# Fitting a nanobody to an HPt domain

How does one binder satisfy both oily side chains and charged ones? This site on an HPt domain-containing protein from Nitrospina presents largely nonpolar strands beside helices bearing glutamates and tyrosines. Covering the former is generally favorable, while burying a charge costs it its water.

Target sequence: MNQPNPSPEKIPVLIPKELSPLIPGYLDDRRQDVERMRAFLEQNDFATLKNLAHMIKGSGASYGFEELSYLGEVLETAADNEPEKIKPTLERMVRYLDNVEIEYV

Starting nanobody: QVQLVESGGGLVQAGGSLRLSCAASGSISRPFQPGWYRQAPGKQRELVATILALDLTYYADSVKGRFTISRDNAKNTVYLQMNSLKPEDTAVYYCRHRLLLEDGGFLYWGQGTQVTVSS

In silico complex, binder last:
Amino acid sequence: MNQPNPSPEKIPVLIPKELSPLIPGYLDDRRQDVERMRAFLEQNDFATLKNLAHMIKGSGASYGFEELSYLGEVLETAADNEPEKIKPTLERMVRYLDNVEIEYV
Amino acid sequence: QVQLVESGGGLVQAGGSLRLSCAASGSISRPFQPGWYRQAPGKQRELVATILALDLTYYADSVKGRFTISRDNAKNTVYLQMNSLKPEDTAVYYCRHRLLLEDGGFLYWGQGTQVTVSS
Repeated sequence: MNQPNPSPEKIPVLIPKELSPLIPGYLDDRRQDVERMRAFLEQNDFATLKNLAHMIKGSGASYGFEELSYLGEVLETAADNEPEKIKPTLERMVRYLDNVEIEYV
Repeated sequence: QVQLVESGGGLVQAGGSLRLSCAASGSISRPFQPGWYRQAPGKQRELVATILALDLTYYADSVKGRFTISRDNAKNTVYLQMNSLKPEDTAVYYCRHRLLLEDGGFLYWGQGTQVTVSS
């Protein structure tokens, strides 16, 4: 029997309420992107991984998810120079996505 | 280590103005959603104003038209211009930033600055 994990610390993100219909789909797409990038990493397809990271970098801040844009930038750079950073960064992206708590304002 | 320091509070008569400043010290890379909160005695802390994505601003209904949030990224400083102050604006005002460091993103609060508005 698994012990319950302690509740992870939530990450408040303030978002204009007018964007609320878009947010669940946007976040679900980012979870799928993480899985796609894991597959590209396994295939050593760094060019495709870099392109997807670039798109995440470009969109995150527009919705208020500035940490996604930062992590996309880290992944984009890592795809060129530091492939050993890709897997830990994807894990950080999953933790972020799992712990955001949206506050519509 | 990062610290947020509020200043500019004080005692002012109703109808007056104050300008609060929140300066970030230390090495910071990506301040996110800077904002001002306030807590009056016996009440819960409430969001007063924040800067959102695309430089949109949010204000609580009670302060719209009277307060203006702004920032100066070169000085890592966020401001709250408070005009037409009322006794019900009396509170401790706190700034809050979400700051991104190499090992994670962290939520930082300032120590608070007292604003007292006398009738």

All structures and binding effects here come from calculation, not experiment. Numbering runs sequentially along each chain rather than following an antibody scheme.

At the start, the binder's Gln33, Thr50 and Leu52 gather around target Leu14, while its Phe32, Arg98 and Leu100 reach the helical region around target Glu66 and Glu67. Each mutant is compared with the template, the best design so far, and its edits carry forward only if it is favored.

## Q33S

What happens when Gln33 in CDR1 shrinks to serine? The calculation strongly disfavors it. Glutamine rests against target Leu14 and hydrogen-bonds to its backbone, and serine is probably too short to do the same. The mutant has no reliably predicted binding mode.

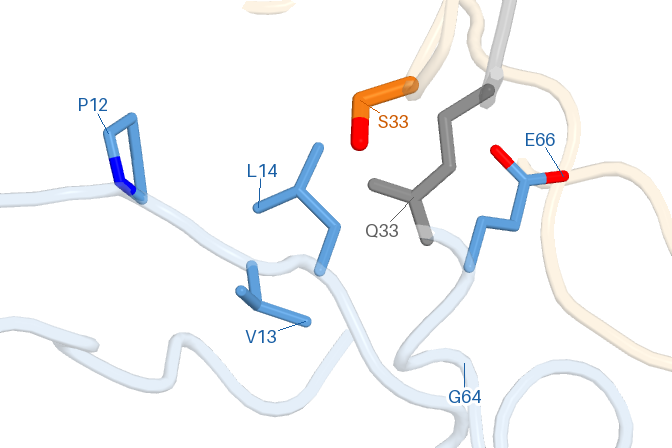
Q33S near target Leu14 and Gly64, with the old side chain gray, the new one orange and target residues blue. In every panel, a dashed line is a polar contact in that particular model; the discussion ignores those that don't recur across predictions.

## R30K, Q33M, T50V and G104A

How do these edits across all three loops fare? They are strongly disfavored, leaving the nanobody's placement uncertain. Binder Arg30 and Gly104 make little contact in the template, whereas Gln33 and Thr50 both meet target Leu14. Methionine cannot replace glutamine's hydrogen bond, a plausible cause, though no edit is isolated.

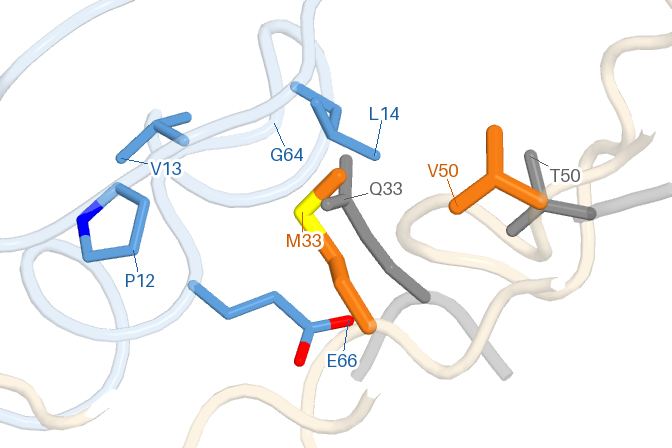
Q33M and T50V near target Val13 and Leu14.

## S29L and F32N

What if CDR1 gains a leucine and trades phenylalanine for asparagine? The calculation favors the pair, which enters the template. Leu29 lies against target Tyr70, where serine had no lasting contact. Asn32 keeps the contact with target Glu66 and adds a hydrogen bond to the Gly64 backbone, which a phenyl ring cannot offer.

Binder Arg30 also gains a salt bridge to target Glu66, and binder Ala53 meets target Ser62 and Tyr63. Either edit, or both, may be responsible.

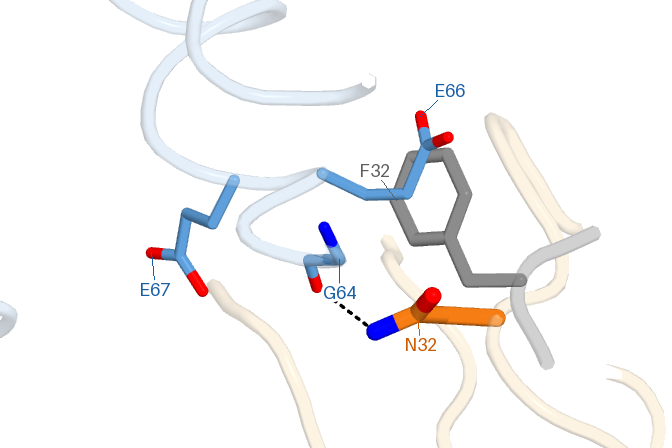
F32N beside target Gly64, Glu66 and Glu67.

## Y58H

Does it matter which ring occupies position 58 in CDR2? Histidine ranks about level with tyrosine, so the template stands. Both lean on target Val105, suggesting that either flat ring can cover it.

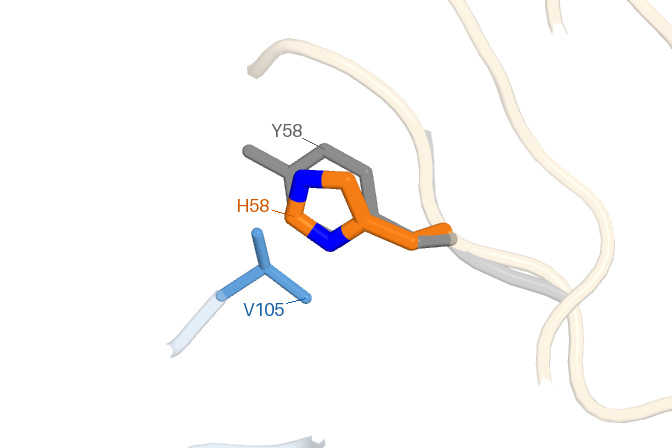
Y58H beside target Val105.

## R30W, L52Q, E102N and Y108F

What follows from changing these positions together? The mutant is heavily disfavored and yields no dependable complex. Tryptophan cannot reproduce Arg30's salt bridges to target Glu66 and Glu73. Glutamine brings polarity to where Leu52 covers target Leu14, Pro16 and Val105. Both seem likelier causes than the CDR3 edits, whose positions only graze the target.

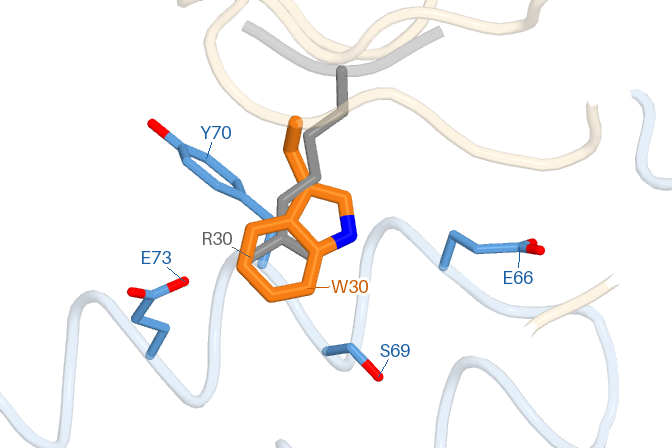
R30W near target Glu66, Tyr70 and Glu73.

## L101D

How does aspartate compare with Leu101 in CDR3? It is disfavored. Leucine only brushes target Arg92, and aspartate brushes Arg92 and Tyr70 without forming a salt bridge. Binder Leu100 gains contact with target Glu66, but binder Ala53 loses target Ser62 and Tyr63. An unpaired charge near an acidic surface may be costly.

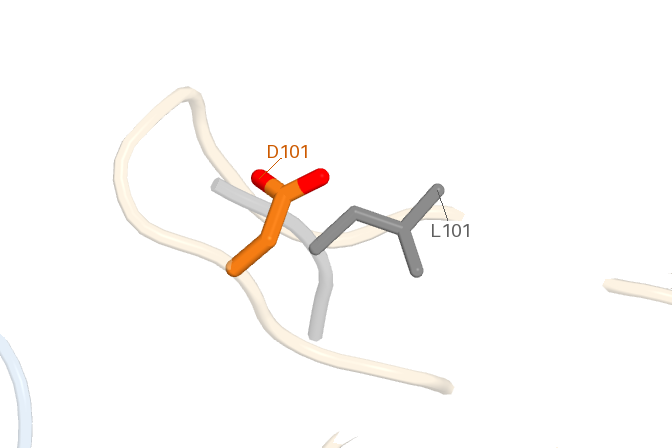
L101D, with no target residue near enough to draw.

## N32D

And aspartate in place of Asn32 in CDR1? This mutant is favored and becomes the template. Asp32 still rests on target Glu66, but loses the hydrogen bond to target Gly64 and brings like charges together. Binder Leu100 picks up target Glu66, while binder Ala53 leaves target Tyr63. These contacts do not explain the gain.

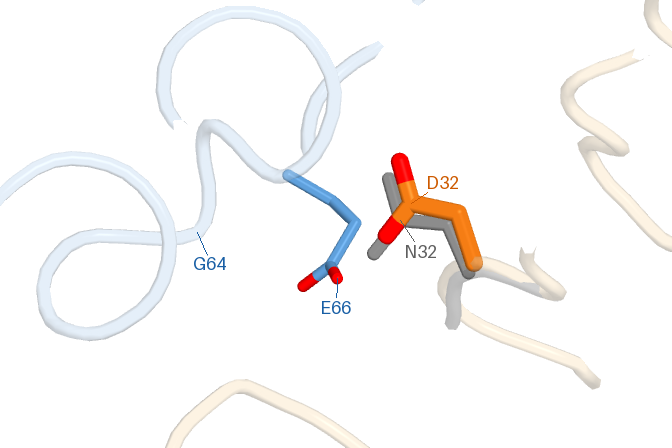
N32D beside target Gly64 and Glu66.

## D32N and G105S

What if Asn32 returns alongside a serine in CDR3? The calculation disfavors the combination. Asn32 recovers its bond to target Gly64, and Ser105 hydrogen-bonds to target Glu67, which glycine hardly reached. However, binder Arg98 loses its salt bridge to that glutamate. Undoing the previous gain may be explanation enough, though serine could also compete with arginine.

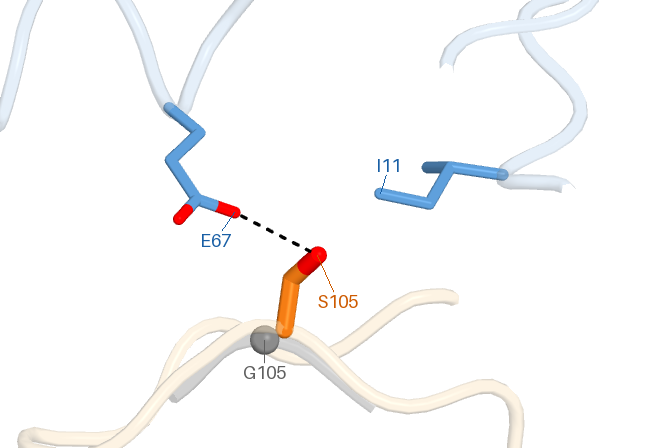
G105S near target Ile11 and Glu67.

## R30Y and P31Y

How do adjacent tyrosines fare in CDR1? They are disfavored. Tyr30 retains contact with target Tyr70 and hydrogen-bonds to Glu73, but arginine's salt bridges to target Glu66 and Glu73 disappear. Tyr31 finds no stable partner, where proline skimmed Glu66. The lost positive charge is a likely factor.

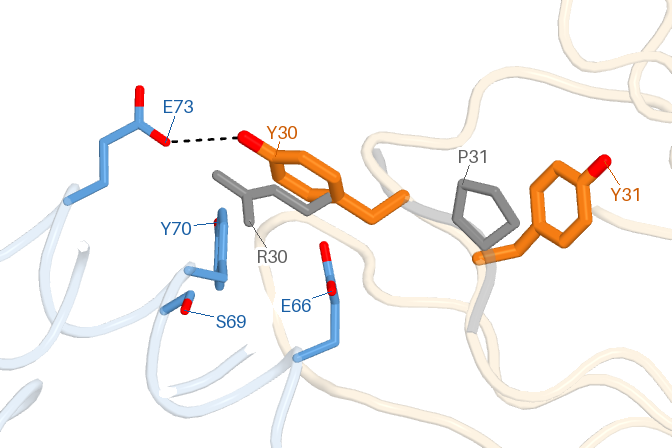
R30Y and P31Y near target Glu66, Tyr70 and Glu73.

## A53L and R98F

What does more nonpolar bulk in CDR2 and CDR3 do? It is strongly disfavored. Leu53 exchanges alanine's contact with target Ser62 for Pro16, Leu19, Tyr63 and Gly64, and binder Leu54 loses Ser62 too. Phe98 touches target Ile11 and Pro12 but gives up the Glu67 salt bridge. Despite the new contacts, either side chain may disturb the fit.

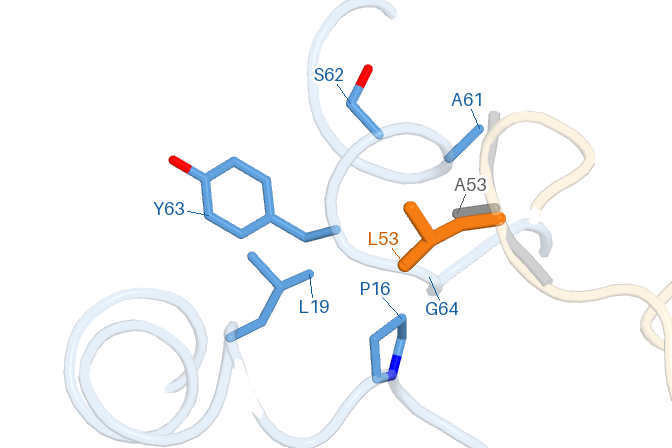
A53L among target Pro16, Leu19, Ser62 and Tyr63.

## R98K

Can lysine stand in for Arg98 in CDR3? The calculation has no clear preference, and arginine stays. Lysine trades the contact with target Ile11 and the Glu67 salt bridge for a hydrogen bond to the Pro12 backbone. New backbone hydrogen bonds from binder Glu102 and Gly105, to target Arg92 and Glu67 respectively, may compensate.

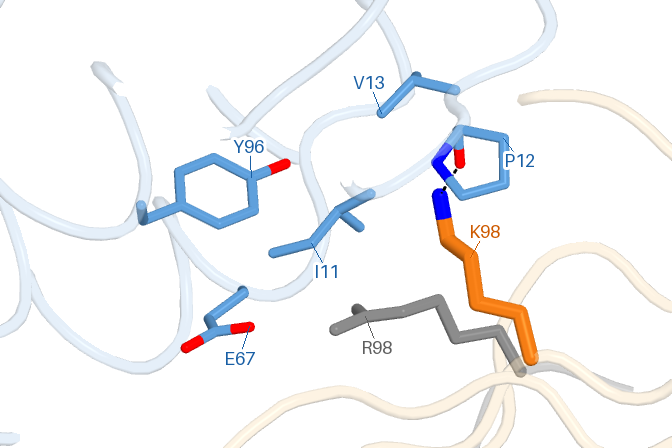
R98K near target Ile11, Pro12 and Glu67.

## R30Y

What does tyrosine at CDR1 position 30 do alone? It is disfavored. Arginine pairs with target Glu66 and Glu73 and lies against Tyr70, whereas this tyrosine merely grazes Glu66. Both Tyr30 mutants lose the salt bridges, supporting the inference that this acidic patch prefers a positive partner.

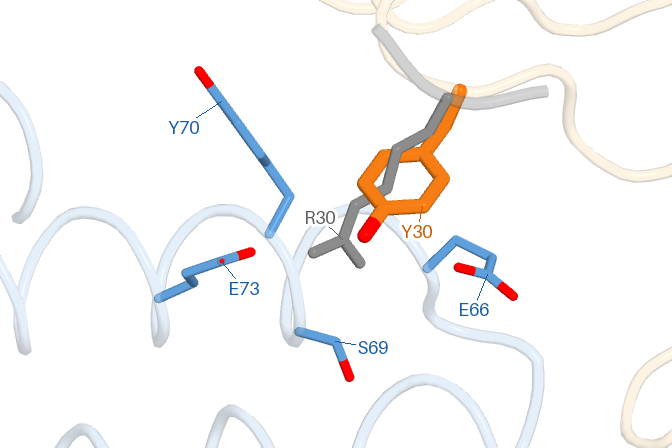
R30Y beside target Glu66, Tyr70 and Glu73.

## Y58L, R96I, R98L and L101W

Where does this more hydrophobic set of CDR2 and CDR3 residues land? The calculation disfavors it by a wide margin and cannot place it convincingly. In the template, Tyr58 covers target Val105 and Arg98 engages target Ile11 and Glu67, while binder Arg96 and Leu101 make only glancing contacts. Removing two arginines may hurt against an acidic target, but the cause remains unresolved.

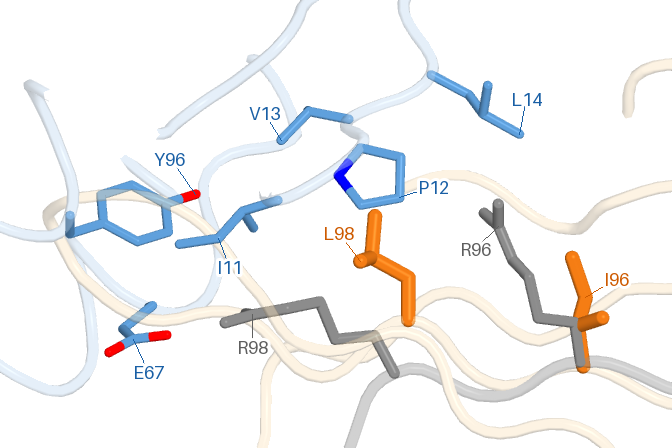
R98L and R96I, laid onto the template's pose, near target Ile11, Pro12, Leu14 and Glu67.

## L29I, A53Q, L56V and L100Y

What comes of reshaping side chains in every loop? This mutant is disfavored. Gln53 and Tyr100 add hydrogen bonds to the target backbone at Tyr63 and Glu67, respectively. Yet binder positions 29 and 100 largely release target Tyr70, positions 53 and 54 leave target Ser62, and position 56 loses a faint touch on target Pro16. The lost packing may outweigh the new bonds.

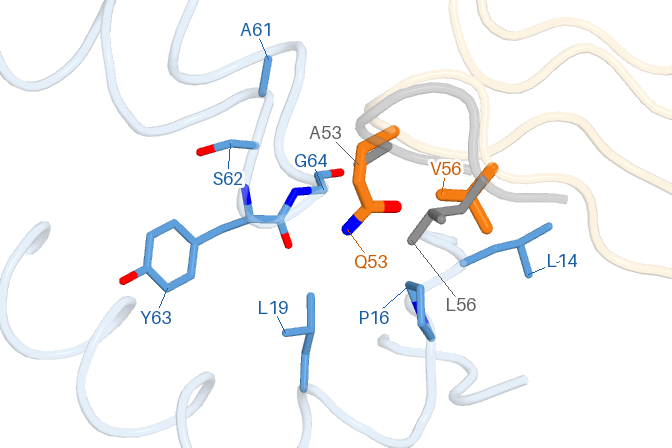
A53Q and L56V near target Pro16, Ser62 and Tyr63.

## R96G and R98V

What if two CDR3 arginines become small, neutral residues? The result is strongly disfavored, with no trustworthy docked structure. Valine cannot form Arg98's salt bridge to target Glu67, and glycine removes a side chain that skims target Pro12 and Leu14. Lost charge, shorter reach or a looser loop could each contribute.

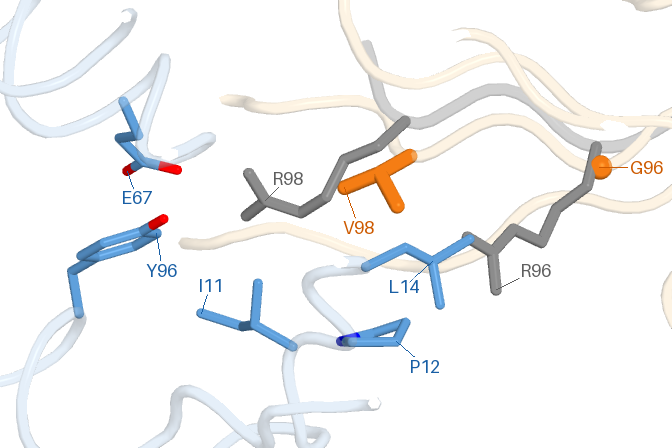
R98V and R96G, overlaid on the template's pose, near target Ile11, Pro12 and Glu67.

## G105T

How does threonine compare with Gly105 in CDR3? The two come out about even, leaving the template unchanged. Where glycine makes little contact, threonine meets target Ile11 and bonds to Glu67 through both backbone and side chain. Binder Arg98 exchanges its salt bridge for contacts with target Pro12 and Val13, so gains and losses may cancel.

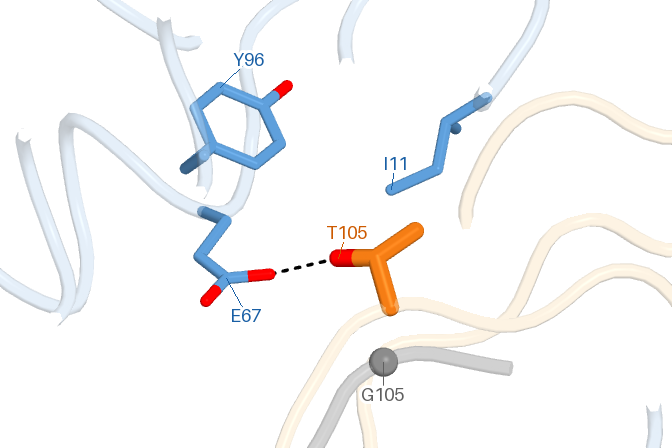
G105T near target Ile11, Glu67 and Tyr96.

## D32N, R98L, D103S and G105S

What if D32N and G105S come with two further CDR3 edits? The calculation favors this mutant, and it becomes the template. Leu98 gives up the salt bridge and nestles against target Ile11 and Val13. Ser105 touches target Ile11 and hydrogen-bonds to Glu67 through backbone and side chain. Asn32 regains target Gly64, binder Arg96 now engages target Pro12 and Leu14, and Ser103 just reaches target Arg92.

Since D32N and G105S were disfavored as a pair, R98L, D103S or both make the difference. Plausibly, leucine covers the nonpolar strand while serine satisfies the glutamate.

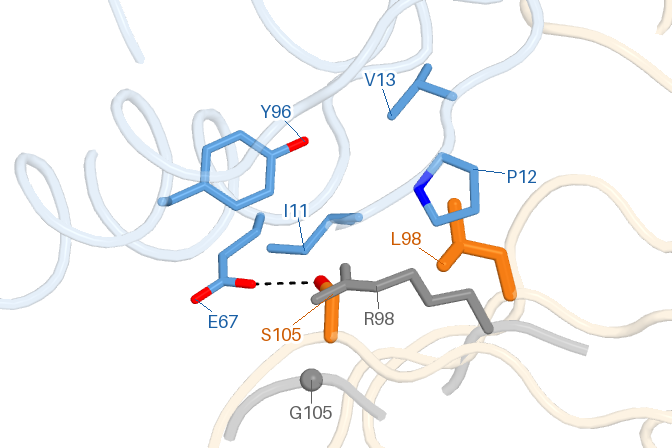
R98L and G105S beside target Ile11, Val13 and Glu67.

## S103E

Does a negative charge at CDR3 position 103 matter? Glutamate is neither favored nor disfavored, so serine remains. Both scarcely contact target Arg92. This indifference hints that R98L matters more than D103S in the preceding mutant.

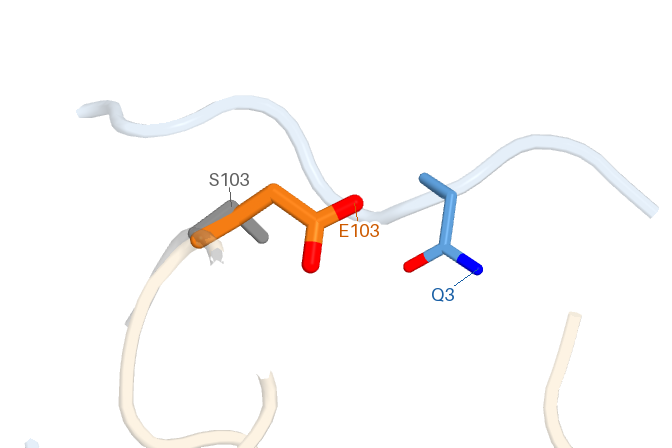
S103E with target Gln3.

## What this target asks of a binder

The best design overall carries S29L, F32N, R98L, D103S and G105S, and the calculation strongly favors it over the start.

Final sequence: QVQLVESGGGLVQAGGSLRLSCAASGSILRPNQPGWYRQAPGKQRELVATILALDLTYYADSVKGRFTISRDNAKNTVYLQMNSLKPEDTAVYYCRHLLLLESGSFLYWGQGTQVTVSS

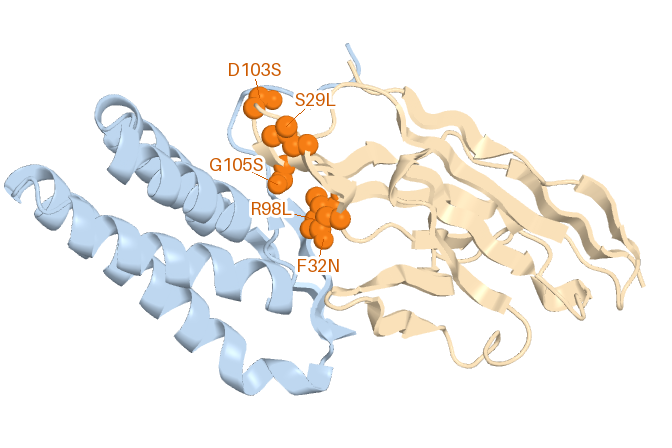
The final complex, with the target pale blue, the binder pale orange and side chains that differ from the start as orange spheres.

Along the target's strands, the predictions favor nonpolar cover combined with hydrogen bonds to the backbone. Binder Gln33 bonds to target Leu14, binder Leu52 covers target Leu14, Pro16 and Val105, and either tyrosine or histidine serves at binder position 58. Leucine at 98 suits target Ile11 and Val13 when binder Arg96 and Ser105 accompany it.

On the helices, they favor a positive binder Arg30 between target Glu66 and Glu73, with binder Leu29 and Leu100 against target Tyr70. The favored designs have a small polar residue at binder position 32 and keep alanine at 53.

The predictions argue against shortening the binder's Gln33, making its position 30 aromatic or placing aspartate at 101. With less certainty, because those edits come in groups, they also discourage enlarging Ala53 or removing Arg96 and Arg98 together.